Shaping a minibinder against an alpha/beta fold hydrolase

The target was an alpha/beta fold hydrolase from Pseudomonadota, possibly a single domain of the protein.

Target sequence: MAGAEMARPRSDWLLPGAGQPRPAGGPAPRARLVCFHYAGSGASMFAPWAAALPDEVELLAVQLPGRETRLDEPLRHAMEEVAPPLAEALAPWLDLPYAMFGHSTGALIAFDVARRLRRRALPLPRVLIASAQNAPDVKPPVIRHVLDDAAFVEVLRGCRGTPEAILDDPVLLDLLLPRIRADGAVFETYRYLEEAPLDCPIVLFHGTRDAMVDEAGLARWARETRGGFRRREFGGGHFFVHEQQAAVLDEINRELAVLLDEPSALPIG

The starting design was a helical minibinder of 79 residues: MFDEDQLEALINSFAEVYKAFKKYVKKLRKKNPNFSDEEVKKLRKKFWKLIKIWMKFYEGMTDDDADYIIKRIKKKVGE

Here is the predicted structure of the unmutated complex.
Amino acid sequence: MAGAEMARPRSDWLLPGAGQPRPAGGPAPRARLVCFHYAGSGASMFAPWAAALPDEVELLAVQLPGRETRLDEPLRHAMEEVAPPLAEALAPWLDLPYAMFGHSTGALIAFDVARRLRRRALPLPRVLIASAQNAPDVKPPVIRHVLDDAAFVEVLRGCRGTPEAILDDPVLLDLLLPRIRADGAVFETYRYLEEAPLDCPIVLFHGTRDAMVDEAGLARWARETRGGFRRREFGGGHFFVHEQQAAVLDEINRELAVLLDEPSALPIG
Amino acid sequence: MFDEDQLEALINSFAEVYKAFKKYVKKLRKKNPNFSDEEVKKLRKKFWKLIKIWMKFYEGMTDDDADYIIKRIKKKVGE
């Protein structure tokens, strides 16, 4: 490994480049994008993103336990099992300005991690991009993770959050249903605490036909920041992040360009 | 919809996911000696089916595109 004196501890929670090494001969990173996946998915959803970001931006993809490269670890069922270890894993990476992106459950996890970093007086993200999720203080309308398998499958079918090909295959369903249930529990059991708004801007991405969110819930994100609140709409449902990937990446890259144009925070002697 | 660099990254990422899946299956068999070769073969087949379903989630991804990507992942992992 090059640069041994600057090597960061390896963590199973964060995959640089979503597991892709940075190309040799490119510029050193000037900023980072920390990406939080949605329920049932993993860090691999961000693999195509690393090559689509500006060369000066390093992607860090979150990998929750119980999936993909962490398949043999127990699933986690509560925010308290997820956000504290993520904040610990992220701390050595906060030497550069950074943005957070989170989709659905991932947006809630990113938000809670940002609050935990603030409580620890660690550097905050320059922008939090929350995608396809009602604000953190909005209670879920139904607690789904406690339903029996048959009822839970029917809820998943109605939400269009899981491909029918998976829901209709008992073996695939048995493989994935525990993961989806556990990730849902992280969201559904989240206990929002009243704290001051974040200082960084929040940018909200949402789909025009996303049945998992509503206007009242989306609008409440404005209360979570005193650094400015902006919204961006995309054609599509809850998974516009895939269905409109190029447009989503264009918007992310606009936010990253702003971050890259900001002067260094380094003190002037 | 992926350019070649994005596609290569996706292939490399799923190659690592498959390697972790193989390791997990080995542990599963060690813990449960009744887990047969046929059951391993069925799980591996389902893994590739799952990957194809996930590929098809992306804008503009055809069946042929997904099959091509899976072929490339299999080549990378020696399958």

Its first helix ran from the target's Pro48 past Gln20 to the loop bearing Glu68, Thr69, Leu71 and Asp72. Its second helix laid Leu50 and Ile53 against a hydrophobic patch formed by the target's Ile166, Leu172 and Leu176, while binder residues Trp54, Phe57 and Tyr58 reached the target's Tyr38, Phe239 and His242. All structures and binding outcomes here were computed, and none was measured.

Design 1. As long as A9L and K49M were included, the binder was predicted to fall far short of the working design, at this point the starting sequence. Ala9 had rested against the target's Gln20, and Lys49 had formed a salt bridge with its Asp169. No reliable pose emerged, so crowding by leucine and loss of the positive charge both remained possible causes.

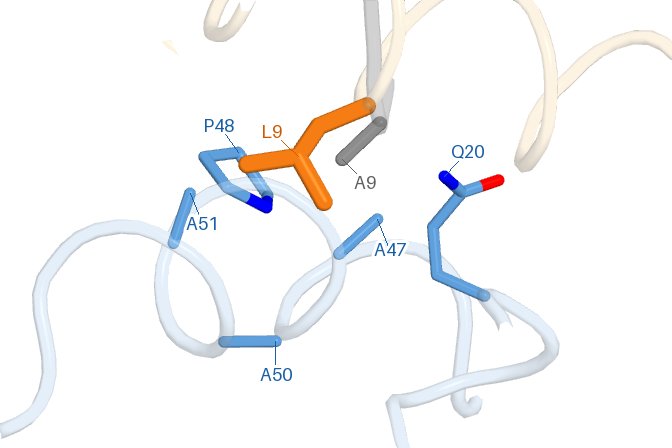
A9L laid onto the earlier pose near target Gln20, Ala47 and Pro48, with the old side chain gray, the new one orange and target residues blue. Throughout, dashed lines are the polar contacts of just the one model drawn; the discussion ignores those that don't recur across predictions.

Design 2. The A9R, F57Y mutant was expected to bind less avidly than the working design. The binder settled differently: Arg9 paired with the target's Asp72, whereas Ala9 had touched Gln20, and Tyr57 met the target's Pro163 instead of Phe239 and His242. The new salt bridge apparently did not compensate for the rearrangement.

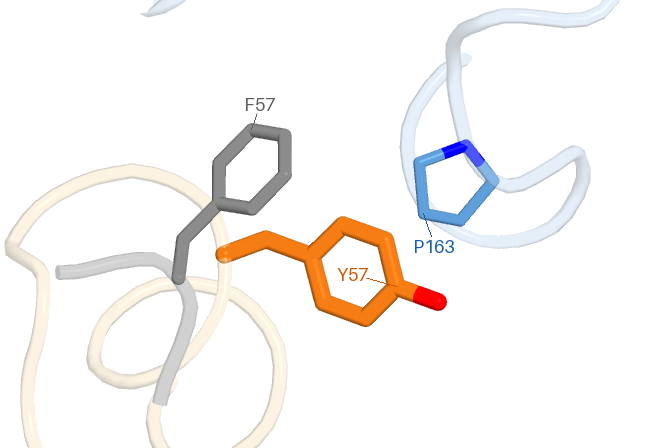
F57Y beside target Pro163, with the old binder laid onto the new pose.

Design 3. In the Q6H, L50M variant, predicted binding was far weaker than in the working design. Gln6 had hydrogen-bonded to the backbone of the target's Pro48, and Leu50 had leaned on its Leu176. The variant found no dependable pose, leaving the cause unresolved.

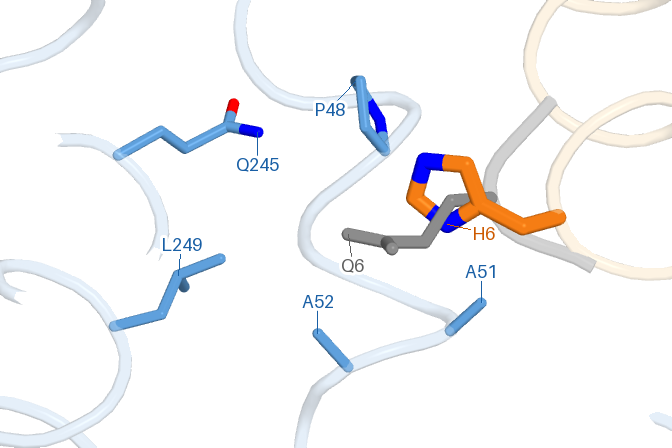
Q6H laid onto the earlier pose near target Pro48, Ala51 and Ala52.

Design 4. With V17N and Y24F included, the binder was predicted to outbind the working design. Asn17 lay against the target's Glu68 as valine had, and Phe24 kept tyrosine's contacts with its Leu71 and Asp72. A polar amide may suit the acidic neighbor, and a ring without a hydroxyl may suit the leucine, but the unchanged partners did not explain the gain. Both substitutions entered the working design.

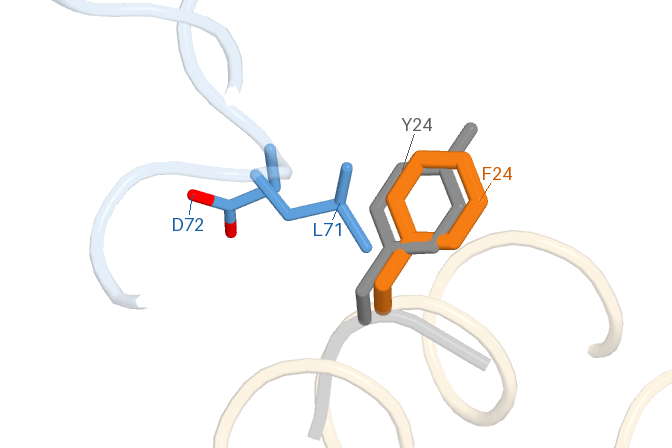
Y24F beside target Leu71 and Asp72.

Design 5. The Q6M, L10E, K46V mutant was expected to bind about as well as the working design, which was retained. Met6 gave up the hydrogen bond to the target's Pro48 but touched that proline and Ala52, and Glu10 stayed against Pro48. Val46 lost lysine's salt bridge to the target's Asp169 while still meeting Val171 and Leu172. Neither polar link seemed essential.

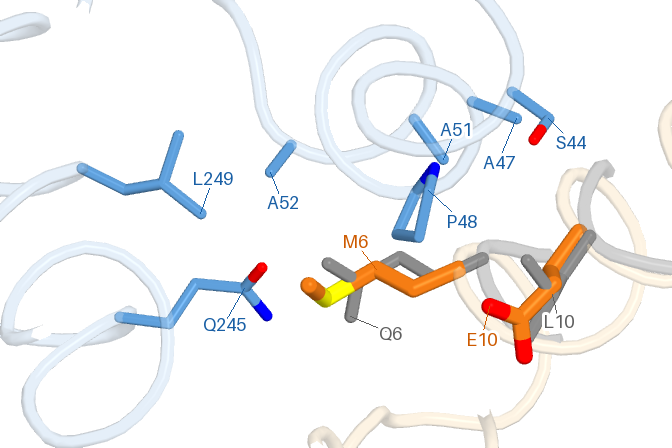
Q6M and L10E near target Ala47, Pro48 and Ala52.

Design 6. In the A20V, K49R, L50V variant, modelled binding was much weaker than in the working design. Val20 still touched the target's Thr69, and Arg49 kept the salt bridge to Asp169 but left Leu172. The shorter Val50 met the target's Leu172 instead of Ile166 and Leu176. Poorer filling of this hydrophobic patch, or extra bulk at binder position 20, could have contributed.

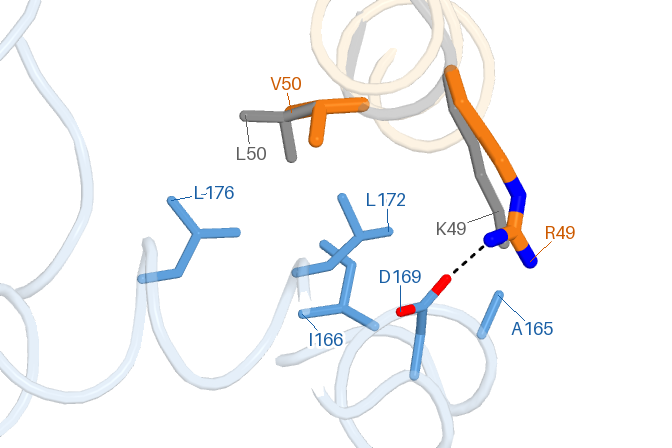
L50V and K49R near target Ile166, Asp169, Leu172 and Leu176.

Design 7. Carrying L43F and Y58A, the binder was predicted to underperform the working design. Leu43 had only grazed the target's Val171, and Phe43 made no lasting contact. Tyr58 had hydrogen-bonded to the backbone of the target's Gly161 and touched Pro163 and His242, whereas alanine reached only His242. Removing the ring and its hydroxyl was the likelier cause.

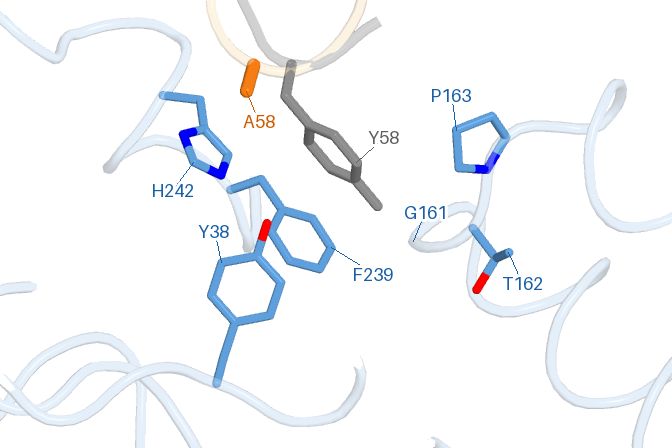
Y58A near target Gly161, Pro163 and His242.

Design 8. The A20S, L43V, K46I mutant was expected to bind much as the working design did, and was not carried forward. The small Ser20 stayed against the target's Thr69, while Val43 had no steady partner. Ile46 kept only the target's Val171, again suggesting that the salt bridge from Lys46 was dispensable.

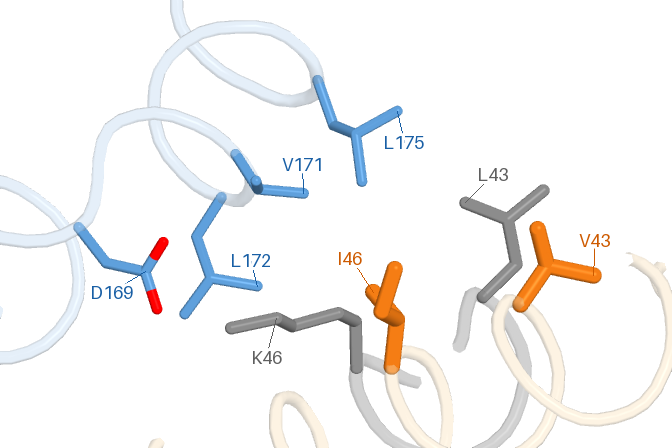
K46I and L43V near target Asp169, Val171 and Leu172.

Design 9. In the L10G, E16N, A20M variant, computed binding was far weaker than in the working design. Leu10 had covered the target's Pro48, Ala20 had sat against its Thr69, and Glu16 had brushed that same threonine. No credible pose remained to interpret, although glycine can destabilize a helix and methionine needs much more room than alanine.

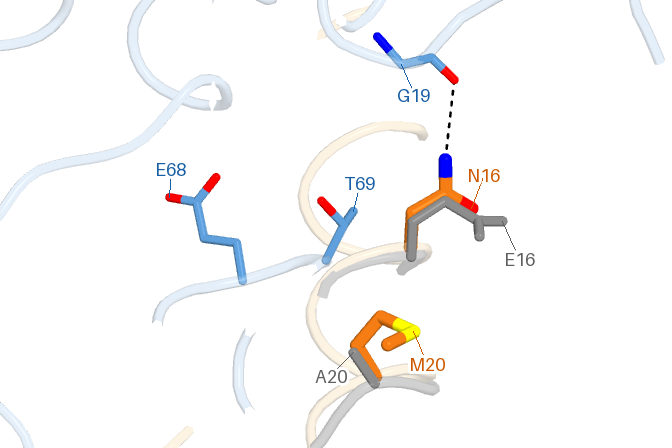
A20M and E16N near target Gly19, Glu68 and Thr69.

Design 10. With A20H and F24L present, the binder was predicted to trail the working design. His20 added a hydrogen bond to the backbone of the target's Thr69, and Leu24 still met its Leu71 and Asp72, but the binder's Phe21 lost touch with Leu71. A larger residue at 20 and a smaller one at 24 may have spoiled the fit along this loop.

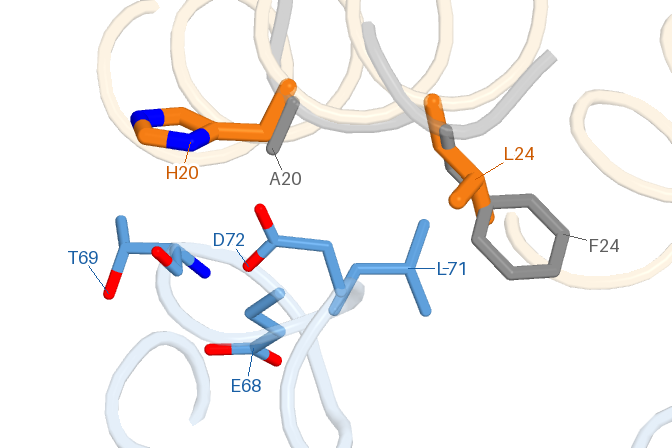
A20H and F24L beside target Thr69, Leu71 and Asp72.

Design 11. The F21Y, L43A, E59R mutant was expected to bind less avidly than the working design. Tyr21 preserved the contact with the target's Leu71, Arg59 preserved the hydrogen bond to its Gln245, and Ala43 made no steady contact. The binder's Lys46 lost its salt bridge, but that had been tolerated before, so the contacts offered no clear explanation.

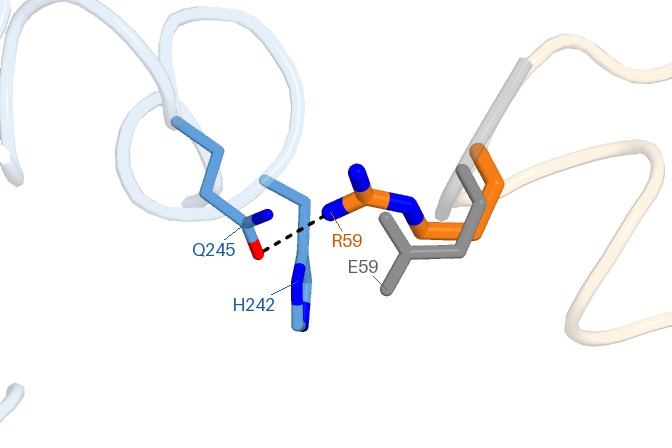
E59R beside target His242 and Gln245.

Design 12. In the E16L, L50E, I53F variant, predicted binding was stronger than in the working design. Leu16 reached the target's Leu15 and Gly19, where glutamate had merely skimmed Thr69. Glu50 lay along the target's Leu175 and Leu176 and formed a salt bridge with Arg179. Phe53 kept isoleucine's contacts with the target's Pro163, Ala165 and Ile166 and added Leu172. The ring plausibly filled the hydrophobic patch while the acid matched its charged rim, though no substitution could be credited alone. All three joined the working design.

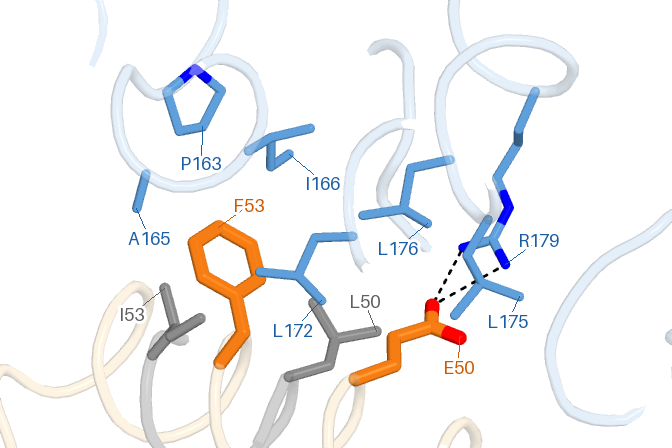
I53F and L50E against target Pro163, Ile166, Leu172, Leu176 and Arg179.

Design 13. With S13L and K71A included, the binder was predicted to track the working design closely, so neither was kept. Leu13 traded serine's hydrogen bond to the backbone of the target's Ala18 for packing against Ser44 and Ala47, apparently an even exchange. Binder position 71, on the third helix, had no lasting target contact with either residue.

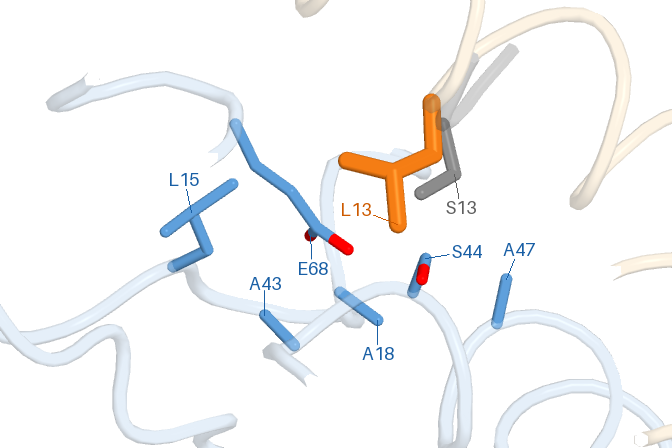
S13L near target Ala18, Ser44 and Ala47.

Design 14. The D5I, E50F mutant was expected to bind less tightly than the working design. Ile5 settled against the target's Ala51, which aspartate had hardly reached. Phe50 touched the target's Leu172, Leu175 and Leu176 but could not pair with Arg179. This suggested that charge pairing served position 50 better than added hydrophobic bulk, although D5I may have contributed.

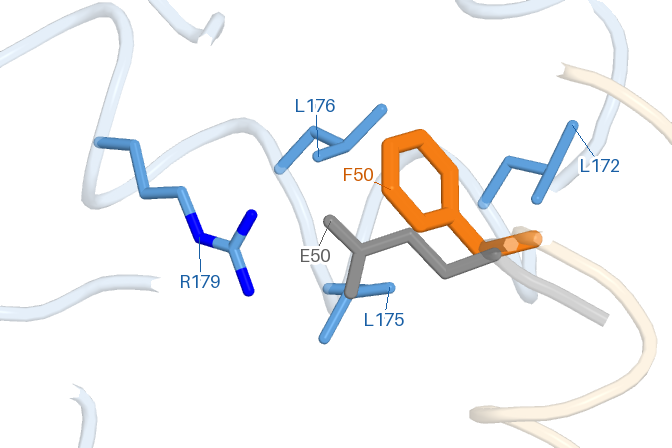
E50F beside target Leu172, Leu175, Leu176 and Arg179.

Design 15. In the L10T, K23R, E59F variant, modelled binding was about as strong as in the working design, which stayed unchanged. Thr10 largely withdrew from the target's Pro48, while Arg23 gained a hydrogen bond to the backbone of Thr69 that lysine had lacked. Phe59 exchanged the hydrogen bond to the target's Gln245 for contact with Met45. Gains and losses may have cancelled.

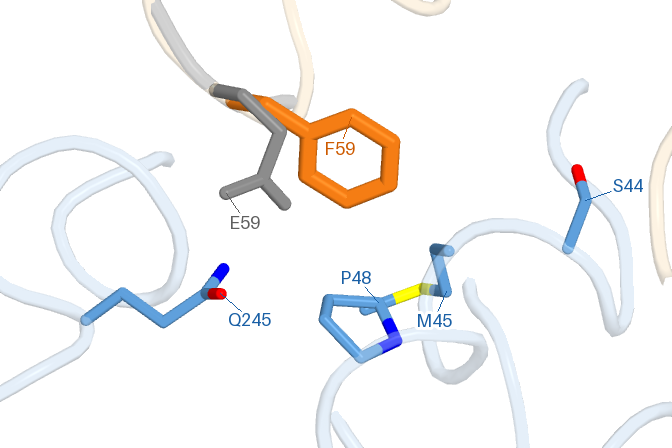
E59F near target Met45, Pro48 and Gln245.

Design 16. Carrying K23R, F57L and E59F, the binder was predicted to roughly match the working design and did not replace it. Arg23 again bonded to the target's Thr69, and Phe59 again covered its Met45 and Pro48. Leu57 kept the target's Pro163 and His242 but lost Phe239, suggesting that an aliphatic side chain could serve here.

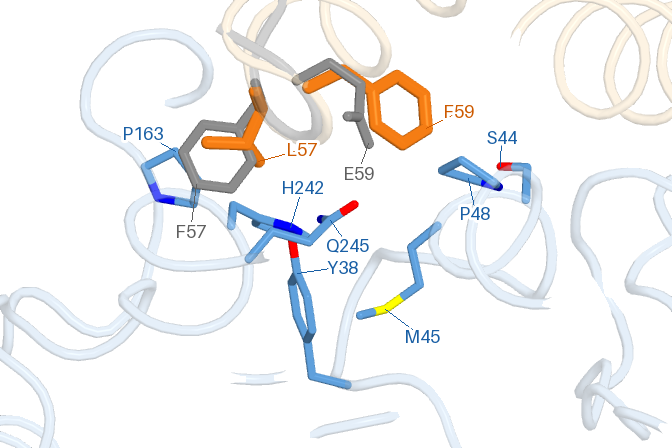
F57L and E59F near target Met45, Pro48, Pro163 and His242.

Design 17. The L10T, N12D, F57L mutant was expected to bind about as avidly as the working design, and was also set aside. Asp12 retained asparagine's hydrogen bond to the target's Gln20. Thr10 only brushed the target's Ala47 and Pro48, and Leu57 held His242 alone, so both positions appeared to tolerate lighter packing.

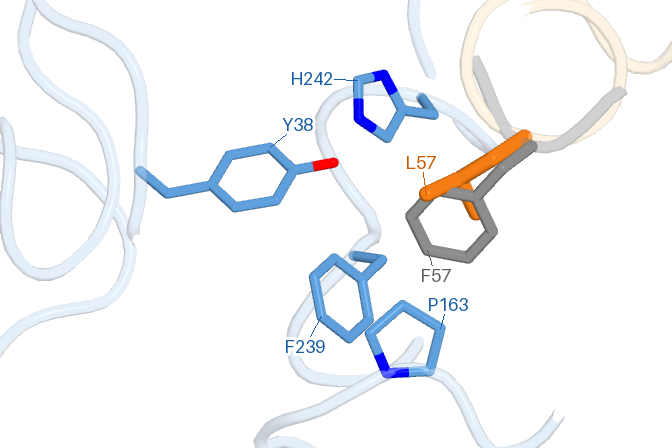
F57L near target Pro163, Phe239 and His242.

The best overall was design 12, which combined E16L, V17N, Y24F, L50E and I53F. It had a confidently modelled interface and was predicted to bind far better than the starting design.

Final sequence: MFDEDQLEALINSFALNYKAFKKFVKKLRKKNPNFSDEEVKKLRKKFWKEIKFWMKFYEGMTDDDADYIIKRIKKKVGE

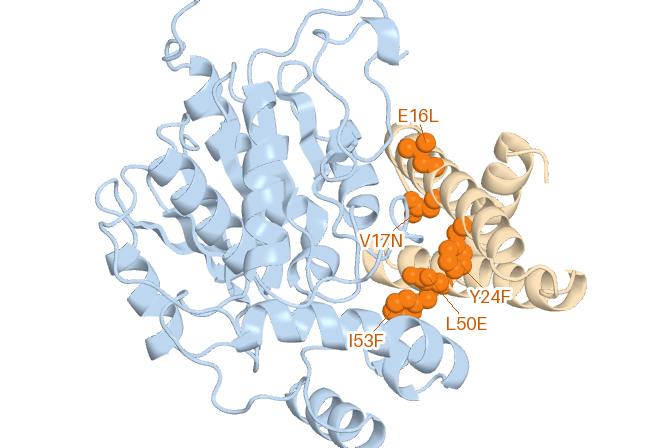
The whole final complex, with the target pale blue, the binder pale orange and the side chains that differ from the start as orange spheres.

On the binder's second helix, the predictions favored Phe53 on the target's patch around Ile166 and Leu172, flanked by opposite charges: Glu50 for the target's Arg179 and Lys49 for its Asp169. Tyr58 appeared worth keeping near the target's Ser44 and His242, beside Trp54, which was never varied. Binder position 57 accepted either phenylalanine or leucine.

On the first helix, they favored Leu16 against the target's Leu15, Asn17 beside its Glu68, and Phe21 and Phe24 against its Leu71. Small residues suited binder positions 9 and 20, facing the target's Gln20 and Thr69. Binder positions 13, 46 and 59 were more permissive, as was position 10 with glutamate or threonine.

The predictions argued against enlarging Ala9, going beyond serine at 20, replacing Lys49, truncating Tyr58, or putting methionine, valine or phenylalanine at 50. Because substitutions always came in groups, each of these preferences remained an inference.